Minibinder design against a Haloarculaceae PD(D/E)XK endonuclease domain

A phenylalanine stands out on an otherwise alanine-rich stretch of helix in the target, a PD(D/E)XK endonuclease domain-containing protein from Haloarculaceae. The sequence used may be just one domain of that protein, and the minibinder has 63 residues.

Target sequence: MGRNQGHVDGELAEFAVAAALVSNGCRVSYTHGEYKYDLVADADDELLRVQVKKANRDTDTPWKYRLFTDQYDEGQVDLFAGYIPESGETFYATADEVGSEFRINAKSGEEMNEHNRDLAKLVGEYTFERAVSRLRENELTEGGT

Starting binder: MLSKGEKEFEMRTRLNGKEYVLRVKITEDSIILEANGTRKEVKADINEIGAAVADFLYEVIER

Backbone model:
Amino acid sequence: MGRNQGHVDGELAEFAVAAALVSNGCRVSYTHGEYKYDLVADADDELLRVQVKKANRDTDTPWKYRLFTDQYDEGQVDLFAGYIPESGETFYATADEVGSEFRINAKSGEEMNEHNRDLAKLVGEYTFERAVSRLRENELTEGGT
Amino acid sequence: MLSKGEKEFEMRTRLNGKEYVLRVKITEDSIILEANGTRKEVKADINEIGAAVADFLYEVIER
């Protein structure tokens, strides 16, 4: 039983993501007060604003999860860190990727995606390192560079 | 110089108004967790560290 059934709340999710970020080589600070982001991750002297969101399990498809973000100050968050309480998996997406709704498959749904490639994002492809790379690539492209 | 196979760090957090000091050691195929006098070794991949930490702290809080 690796899953916590009853009591993974926002505080545990934030700490779990913070530990994952530290394990990726970041230094991490918590925000206090009314910020749009929960954490600041220092990744090689680049400060990233990270908002932690618990991923909501689909009722009919137990390996599919969603992030819901509908409040914006779009210049206030660099990355969303999704946390799947049922498996403990974390994934990272840029604010641009998430939009108003973001759907992703837990590792348990990896096999289901081989037959339907245009519908599937996989947790294993949304690592911190890859999300930071996508963030940096998007900023270069969007800046008209 | 830390290698990908081993990392060791300490973090502080506050849960339900109580402070916890968590120590984490990551080996090639396990995660060793320690807080408030309790120690647990979990056979898990590094990308499962979030689950390992959350489950461990939930157990520590319940005690």

Every structure and binding outcome here comes from computation, not experiment. Each trial alters the working design, the best so far, and is compared with it. Changes always refer to binder positions. The first working design is the starting binder, which has no reliably predicted placement on the target.

Trial 1 changes K to A at position 7, T to D at 13 and R to K at 14, all in the first strand, and G to L at 50 in the helix. Predicted recognition of the target is poorer. Neither version docks convincingly, so contacts cannot explain the result, and all four changes are dropped.

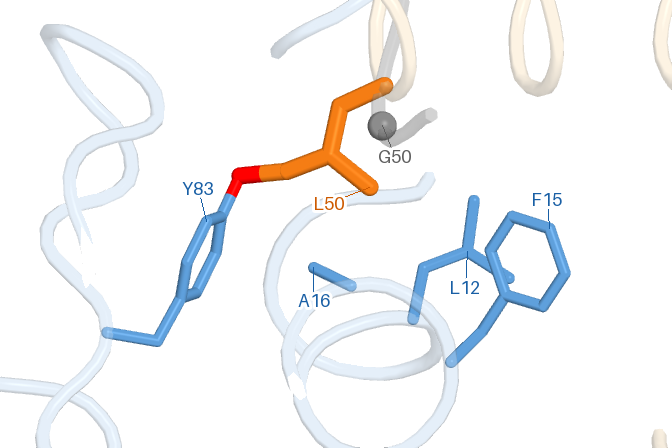
G to L at position 50 near target L12, F15, A16 and Y83, with the old binder overlaid on the new pose; old side chains are gray, new ones orange and target residues blue. These views use one predicted model apiece and draw its polar contacts as dashes; the text counts only contacts that most of the models share.

Trial 2 changes M to Y at position 11 in the first strand. The variant is annotated as lowering predicted affinity. A flexible side chain becomes a rigid ring, but without a trustworthy pose the cause is unclear. M11 stays.

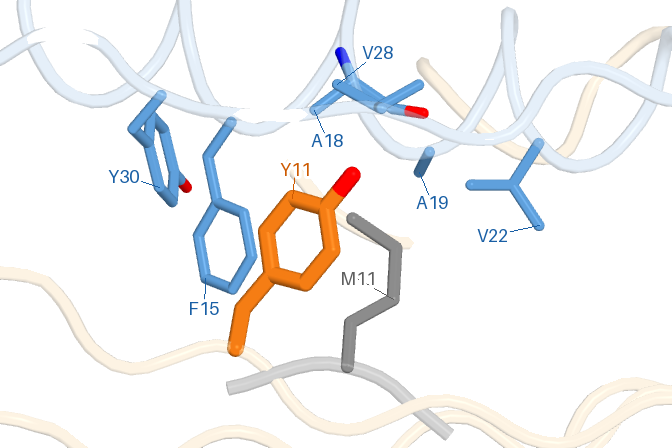
M to Y at position 11, with target F15, A18, A19, V22, V28 and Y30.

Trial 3 changes K to Q at position 7. Checked in silico, it looks like a wash. Removing the positive charge leaves the placement as uncertain as before, and the working design keeps its lysine.

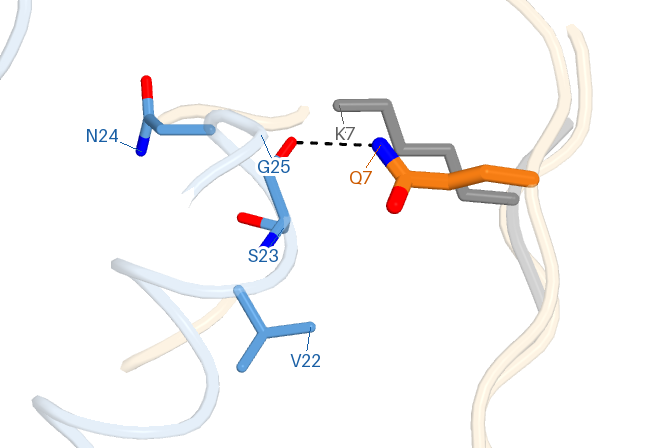
K to Q at position 7, with target V22, S23, N24 and G25.

Trial 4 changes Y to I at position 20 in the second strand and I to R at 46 in the helix. Modelled recognition of the target improves. The binder now has a credible pose, although neither new residue consistently touches the target. The effect may be indirect, perhaps through the binder's own packing, and cannot be assigned to either change. Both enter the working design.

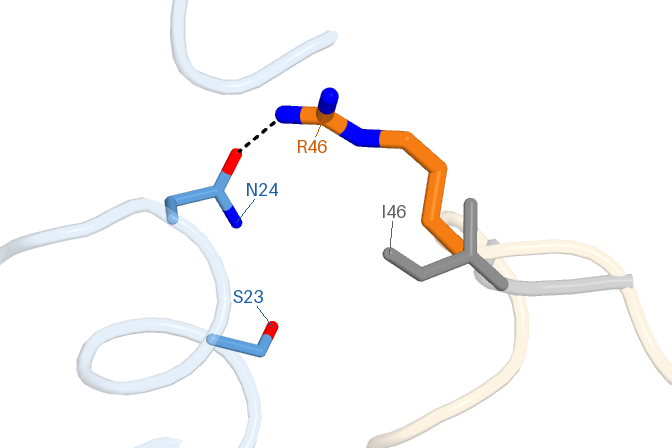
I to R at position 46, with target S23 and N24.

Trial 5 changes F to M at position 9 in the first strand. The variant is predicted to be affinity-lowering. Binder F9 rests against target A19, V22 and S23, and with methionine the pose becomes unreliable. A slender, flexible chain may cover this shallow patch less well than a broader one. F9 is kept.

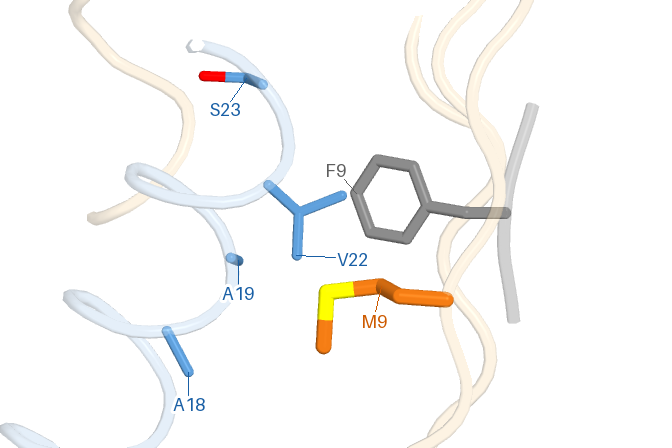
F to M at position 9, with target A18, A19, V22 and S23.

Trial 6 changes N to K at position 47 and L to I at 57, both in the helix. In silico, the pair looks like a downgrade. Binder N47 only grazes target T90, while binder L57 lies against target L12 and F15; the variant no longer docks dependably. Isoleucine branches closer to the backbone and may fit that hydrophobic surface less well, but the lysine could also be responsible. Neither is adopted.

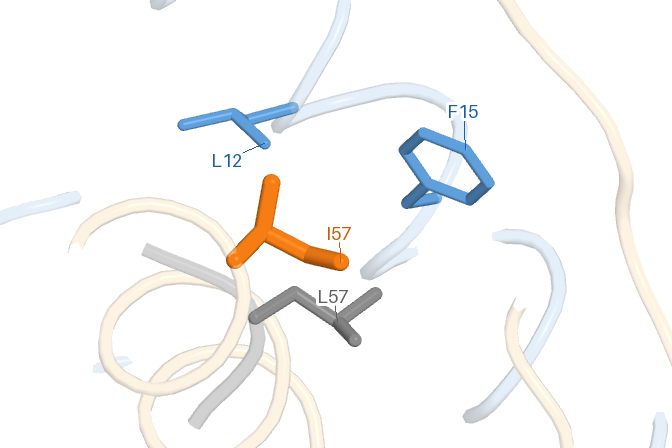
L to I at position 57, with target L12 and F15.

Trial 7 changes K to W at position 7. Predicted recognition is far poorer. Binder K7 hydrogen-bonds to the backbone of target S23, near the end of the target helix, whereas the tryptophan variant has no settled placement. A bulky ring probably suits this spot less than a flexible, charged chain. The change is discarded.

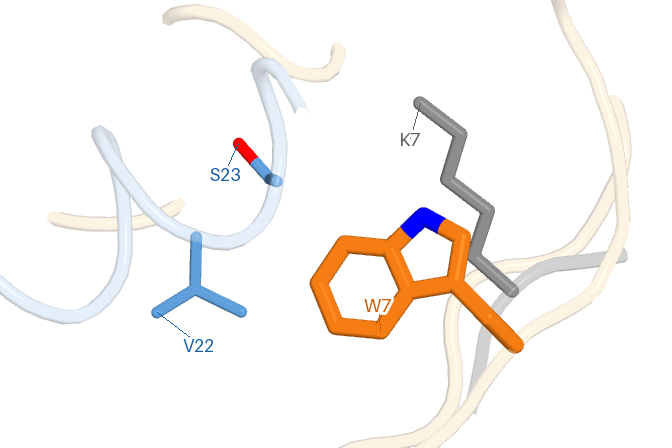
K to W at position 7, with target V22 and S23.

Trial 8 changes K to R at position 7. This variant is annotated as enhancing computed affinity. The hydrogen bond to target S23 disappears, and the arginine finds no lasting partner. The gains lie on the binder helix: E48 forms a salt bridge with target K107, D55 forms one with target R3, and Y58 leans on that same R3. This suggests that the benefit comes from how the whole binder sits. R7 joins the working design.

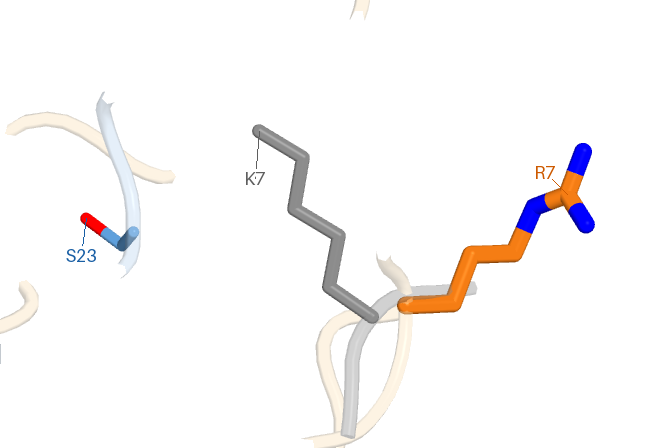
K to R at position 7, with target S23.

Trial 9 changes A to Y at position 51 in the helix. The in silico check shows a large downgrade. Binder A51 sits against target G88, and tyrosine leaves the pose in doubt. A methyl group facing a glycine allows a close approach, with probably no room for a ring. A51 remains.

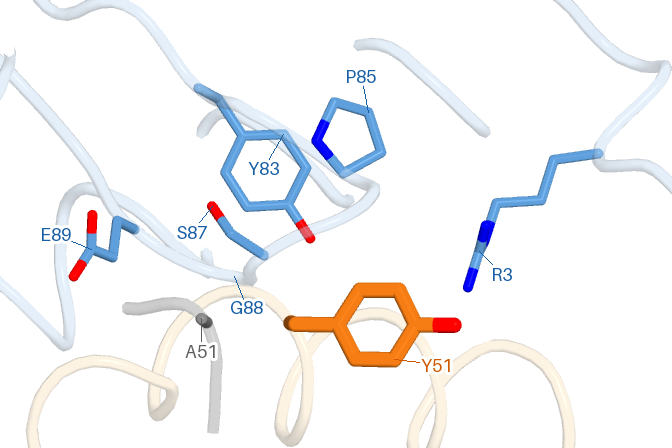
A to Y at position 51, with target R3, Y83, P85, S87, G88 and E89.

Trial 10 changes N to Y at position 47. Recognition of the target is predicted to be much weaker. Binder N47 merely brushes target T127, yet the variant loses its reliable placement. So light a contact does not explain the drop, although both replacements tried here are larger than asparagine and may crowd the approach. N47 stays.

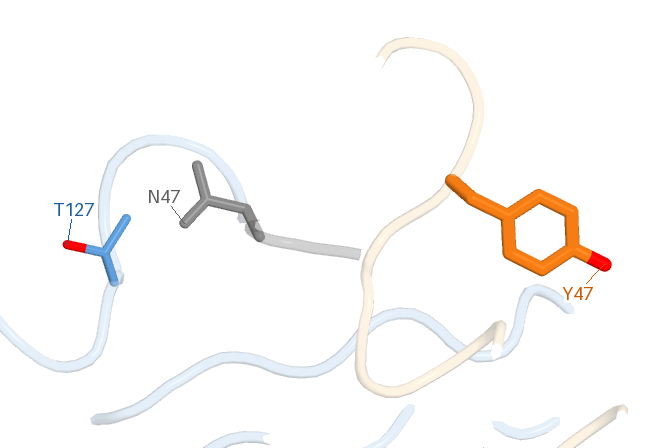
N to Y at position 47 near target T127, with the variant overlaid on the earlier design's pose.

Trial 11 changes I to V at position 49 in the helix. The model marks it as affinity-enhancing. Isoleucine only skims target A19, A20 and S23, while the shorter valine settles against A20 and S23, probably because it lets the helices approach more closely. Binder L2 also reaches target F128 and V132, and the backbone of binder S3 hydrogen-bonds to target D44. The salt bridge from binder D55 to target R3 is lost. V49 is carried forward.

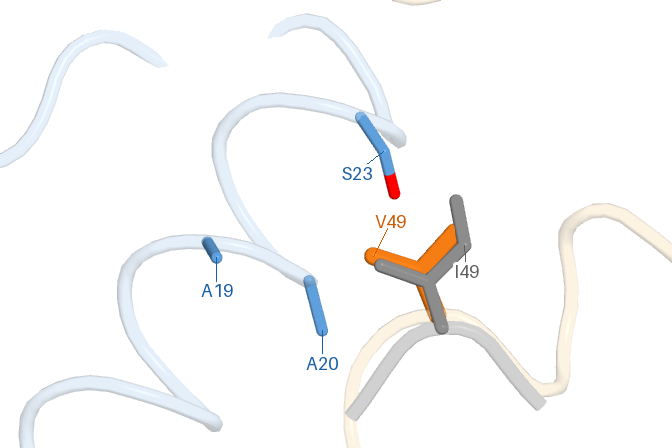
I to V at position 49, with target A19, A20 and S23.

Trial 12 changes Y to R at position 58 and I to L at 61, toward the end of the helix. Checked in silico, this looks like an upgrade. Position 58 trades contact with target L12 for a hydrogen bond to the backbone of target P85. Position 61 loses its faint touch on target L12, and binder L2 leaves target V132. Arginine's long reach and hydrogen-bond donors plausibly suit the target loop, but its share of the gain is not isolated. Both changes are kept.

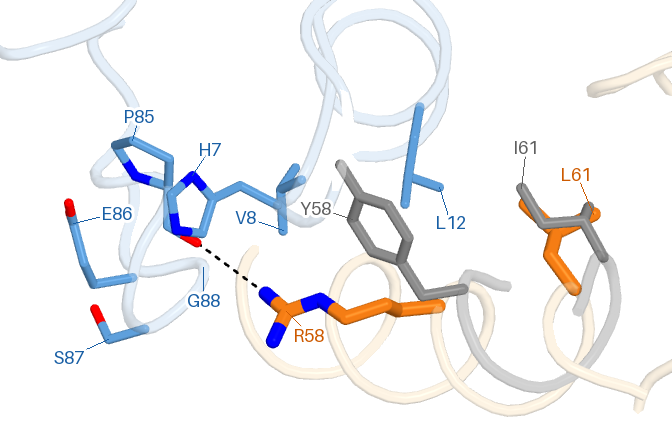
Y to R at position 58 and I to L at 61, with target H7, V8, L12 and P85 through G88.

Trial 13 changes M to Q at position 1 and S to R at 3 in the opening loop, T to K at 13, and G to A at 50. Predicted recognition is better, and the pose shifts. Positions 1 and 3 have no persistent target contact before or after. Binder T13 touches target F15; lysine keeps that contact, extends to target Y30 and forms a salt bridge with target E14, a good match for a hydrocarbon stem with a charged tip. Binder G50 only grazes target A16, A20, G88 and T90, whereas alanine, which also favors a helix, rests on A16.

Along the first strand, binder R7 gains target V22, binder F9 exchanges target S23 for A18, and binder M11 moves from target A18 and A19 to E14. No single change can take the credit, and all four enter the working design.

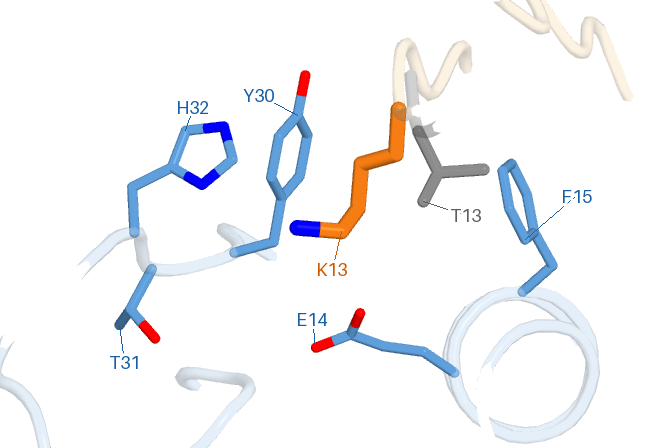
T to K at position 13, with target E14, F15, Y30, T31 and H32 and the old binder overlaid on the new pose.

Trial 14 changes R to S at position 12 in the first strand. The variant is predicted to be affinity-preserving. Both residues hydrogen-bond to target Y30 through their backbone, which probably explains why the side chain matters little. The working design retains R12.

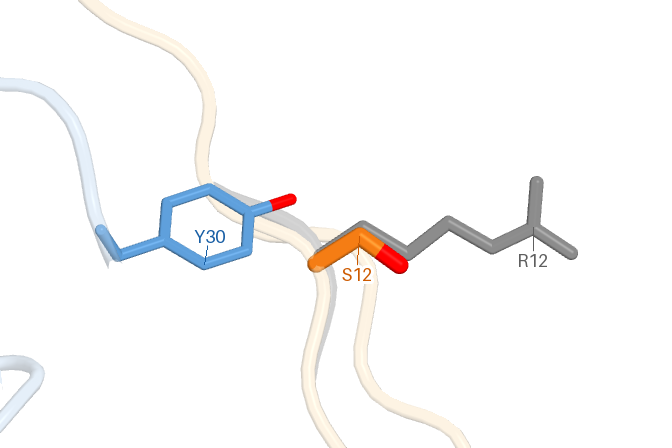
R to S at position 12, with target Y30.

Trial 15 changes N to D at position 16, in the loop after the first strand. In silico, it makes little difference. The similarly shaped aspartate keeps both the contact with target V8 and the backbone hydrogen bond to target E11, with no apparent cost from its charge. N16 stays.

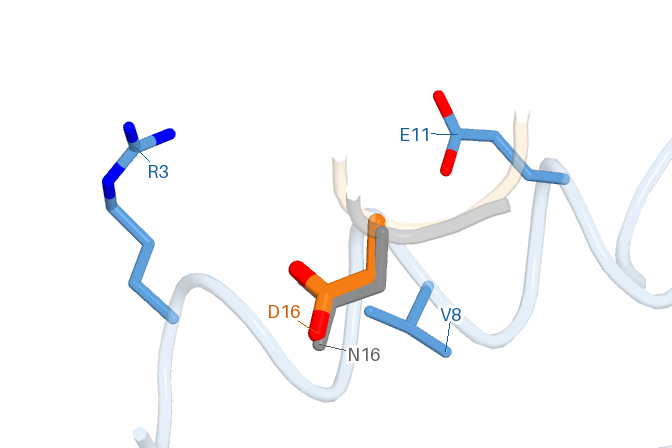
N to D at position 16, with target R3, V8 and E11.

Trial 16 changes Q to R at position 1, F to L at 9, L to F at 15 and V to T at 53. Modelled recognition is poorer. Position 1 still has no regular partner, and position 9 still covers target A18, A19 and V22. At 15, the ring adds target V8 and F15 to leucine's contacts with E11 and L12, but neighboring binder N16 loses its hold on target V8 and E11. At 53, threonine meets target F15, A16 and A19 as valine does, but brings a hydroxyl to a nonpolar surface. Either the displaced loop or the hydroxyl could account for the loss. The set is dropped.

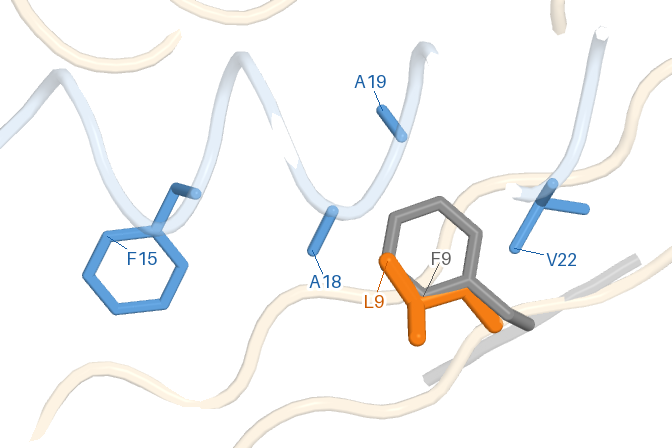
F to L at position 9, with target F15, A18, A19 and V22.

Trial 17 changes V to A at position 24 in the second strand. It is annotated as preserving predicted affinity. Neither residue engages the target steadily. Binder I26 gains target A19, and binder R46 touches target S23 and forms a salt bridge with target E129, but these additions bring no clear benefit. V24 is retained.

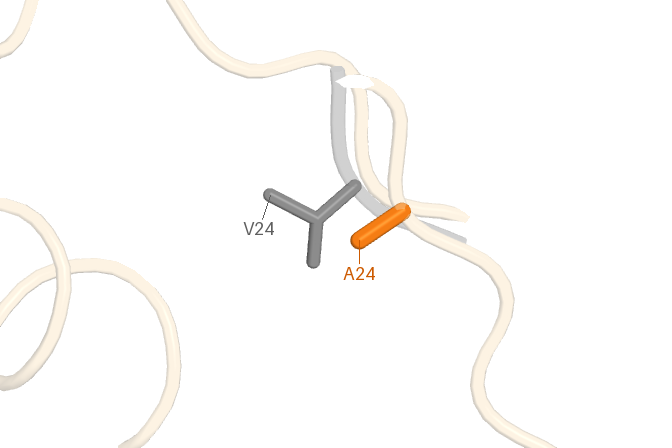
V to A at position 24, with no target residue close enough to be drawn.

Trial 18 changes V back to I at position 49 and A to L at 54, both in the helix. In silico, this looks like a major downgrade. Position 49 keeps target A19 but loses A20 and S23, and position 54 switches from target Y83 to L12. Binder F9 trades target A19 for V28, binder K13 loses target Y30 while gaining a salt bridge to target E11, and binder R46 reaches target N24. Binder N16 loses its backbone bond to target E11. The added bulk probably wedges the helices apart, consistent with trial 11, though the effect of leucine alone is unknown. Neither change is kept.

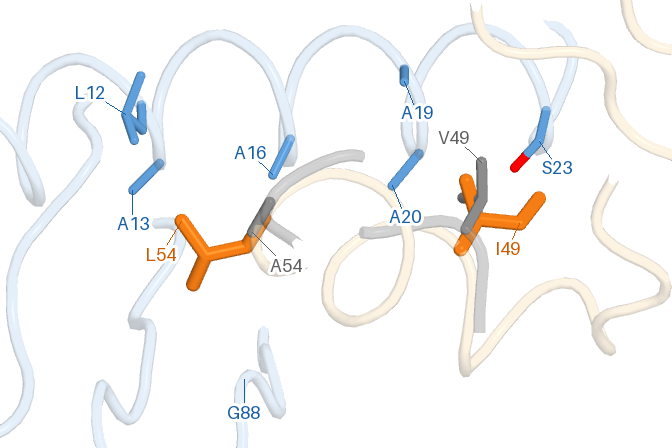
V to I at position 49 and A to L at 54, with target L12, A13, A16, A19, A20, S23 and G88.

Trial 19 changes F to L at position 9 on its own. Predicted recognition is intact. Leucine covers target A18, A19 and V22 just as phenylalanine does, while binder R7 gains a hydrogen bond to the backbone of target S23 and binder M11 regains target A18. An aromatic ring therefore seems unnecessary, and the loss in trial 16 more likely involves the other changes. F9 remains.

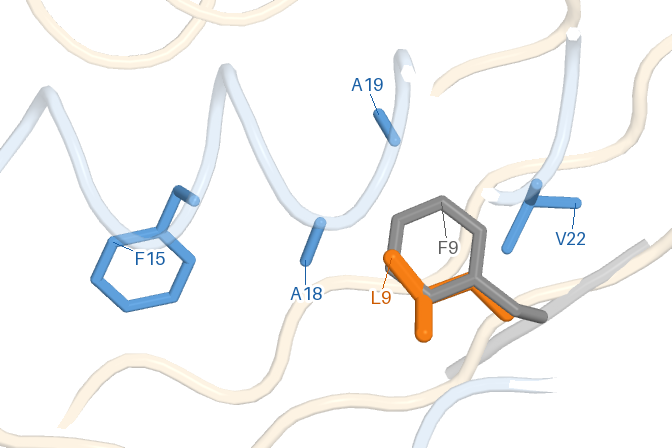
F to L at position 9 as a single change, with target F15, A18, A19 and V22.

The best design overall comes from trial 13. Its modelled interface is confident, and it is predicted to bind far better than the start. It carries Q1, R3, R7, K13, I20, R46, V49, A50, R58 and L61 in place of the original residues.

Final binder: QLRKGEREFEMRKRLNGKEIVLRVKITEDSIILEANGTRKEVKADRNEVAAAVADFLREVLER

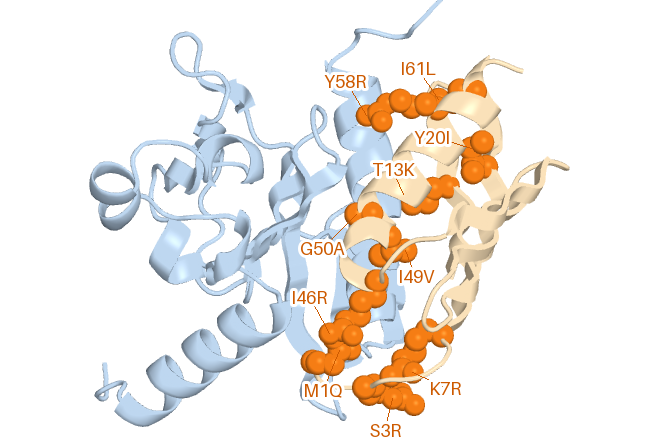
The final complex, with the target pale blue, the binder pale orange and side chains that differ from the start as orange spheres.

The predictions favor a binder that surrounds target F15 with hydrocarbon, supplied here by binder M11, the stem of K13, I20, L22, V53 and L57. Binder L15 and L57 also cover target L12. Farther along the target helix, position 9 does well with phenylalanine or leucine against target A18, A19 and V22, and binder R7 and I26 both lie against target V22.

Where the binder helix faces the target, the predictions favor small side chains: V49 against target A19, A20 and S23, A50 against A16, A51 against G88 and A54 against Y83. Long, positively charged residues suit the edges. Binder K13 pairs with target E14, and binder R58 ends up forming a salt bridge with target D9, touching L12 and hydrogen-bonding to Y83. Positions 12 and 16 hydrogen-bond through their backbones to target Y30 and E11, and each tolerates the substitution tried. The predictions most clearly disfavor large rings at binder positions 7, 47 and 51 and added bulk at 49 and 54 together; methionine at 9 is also best avoided.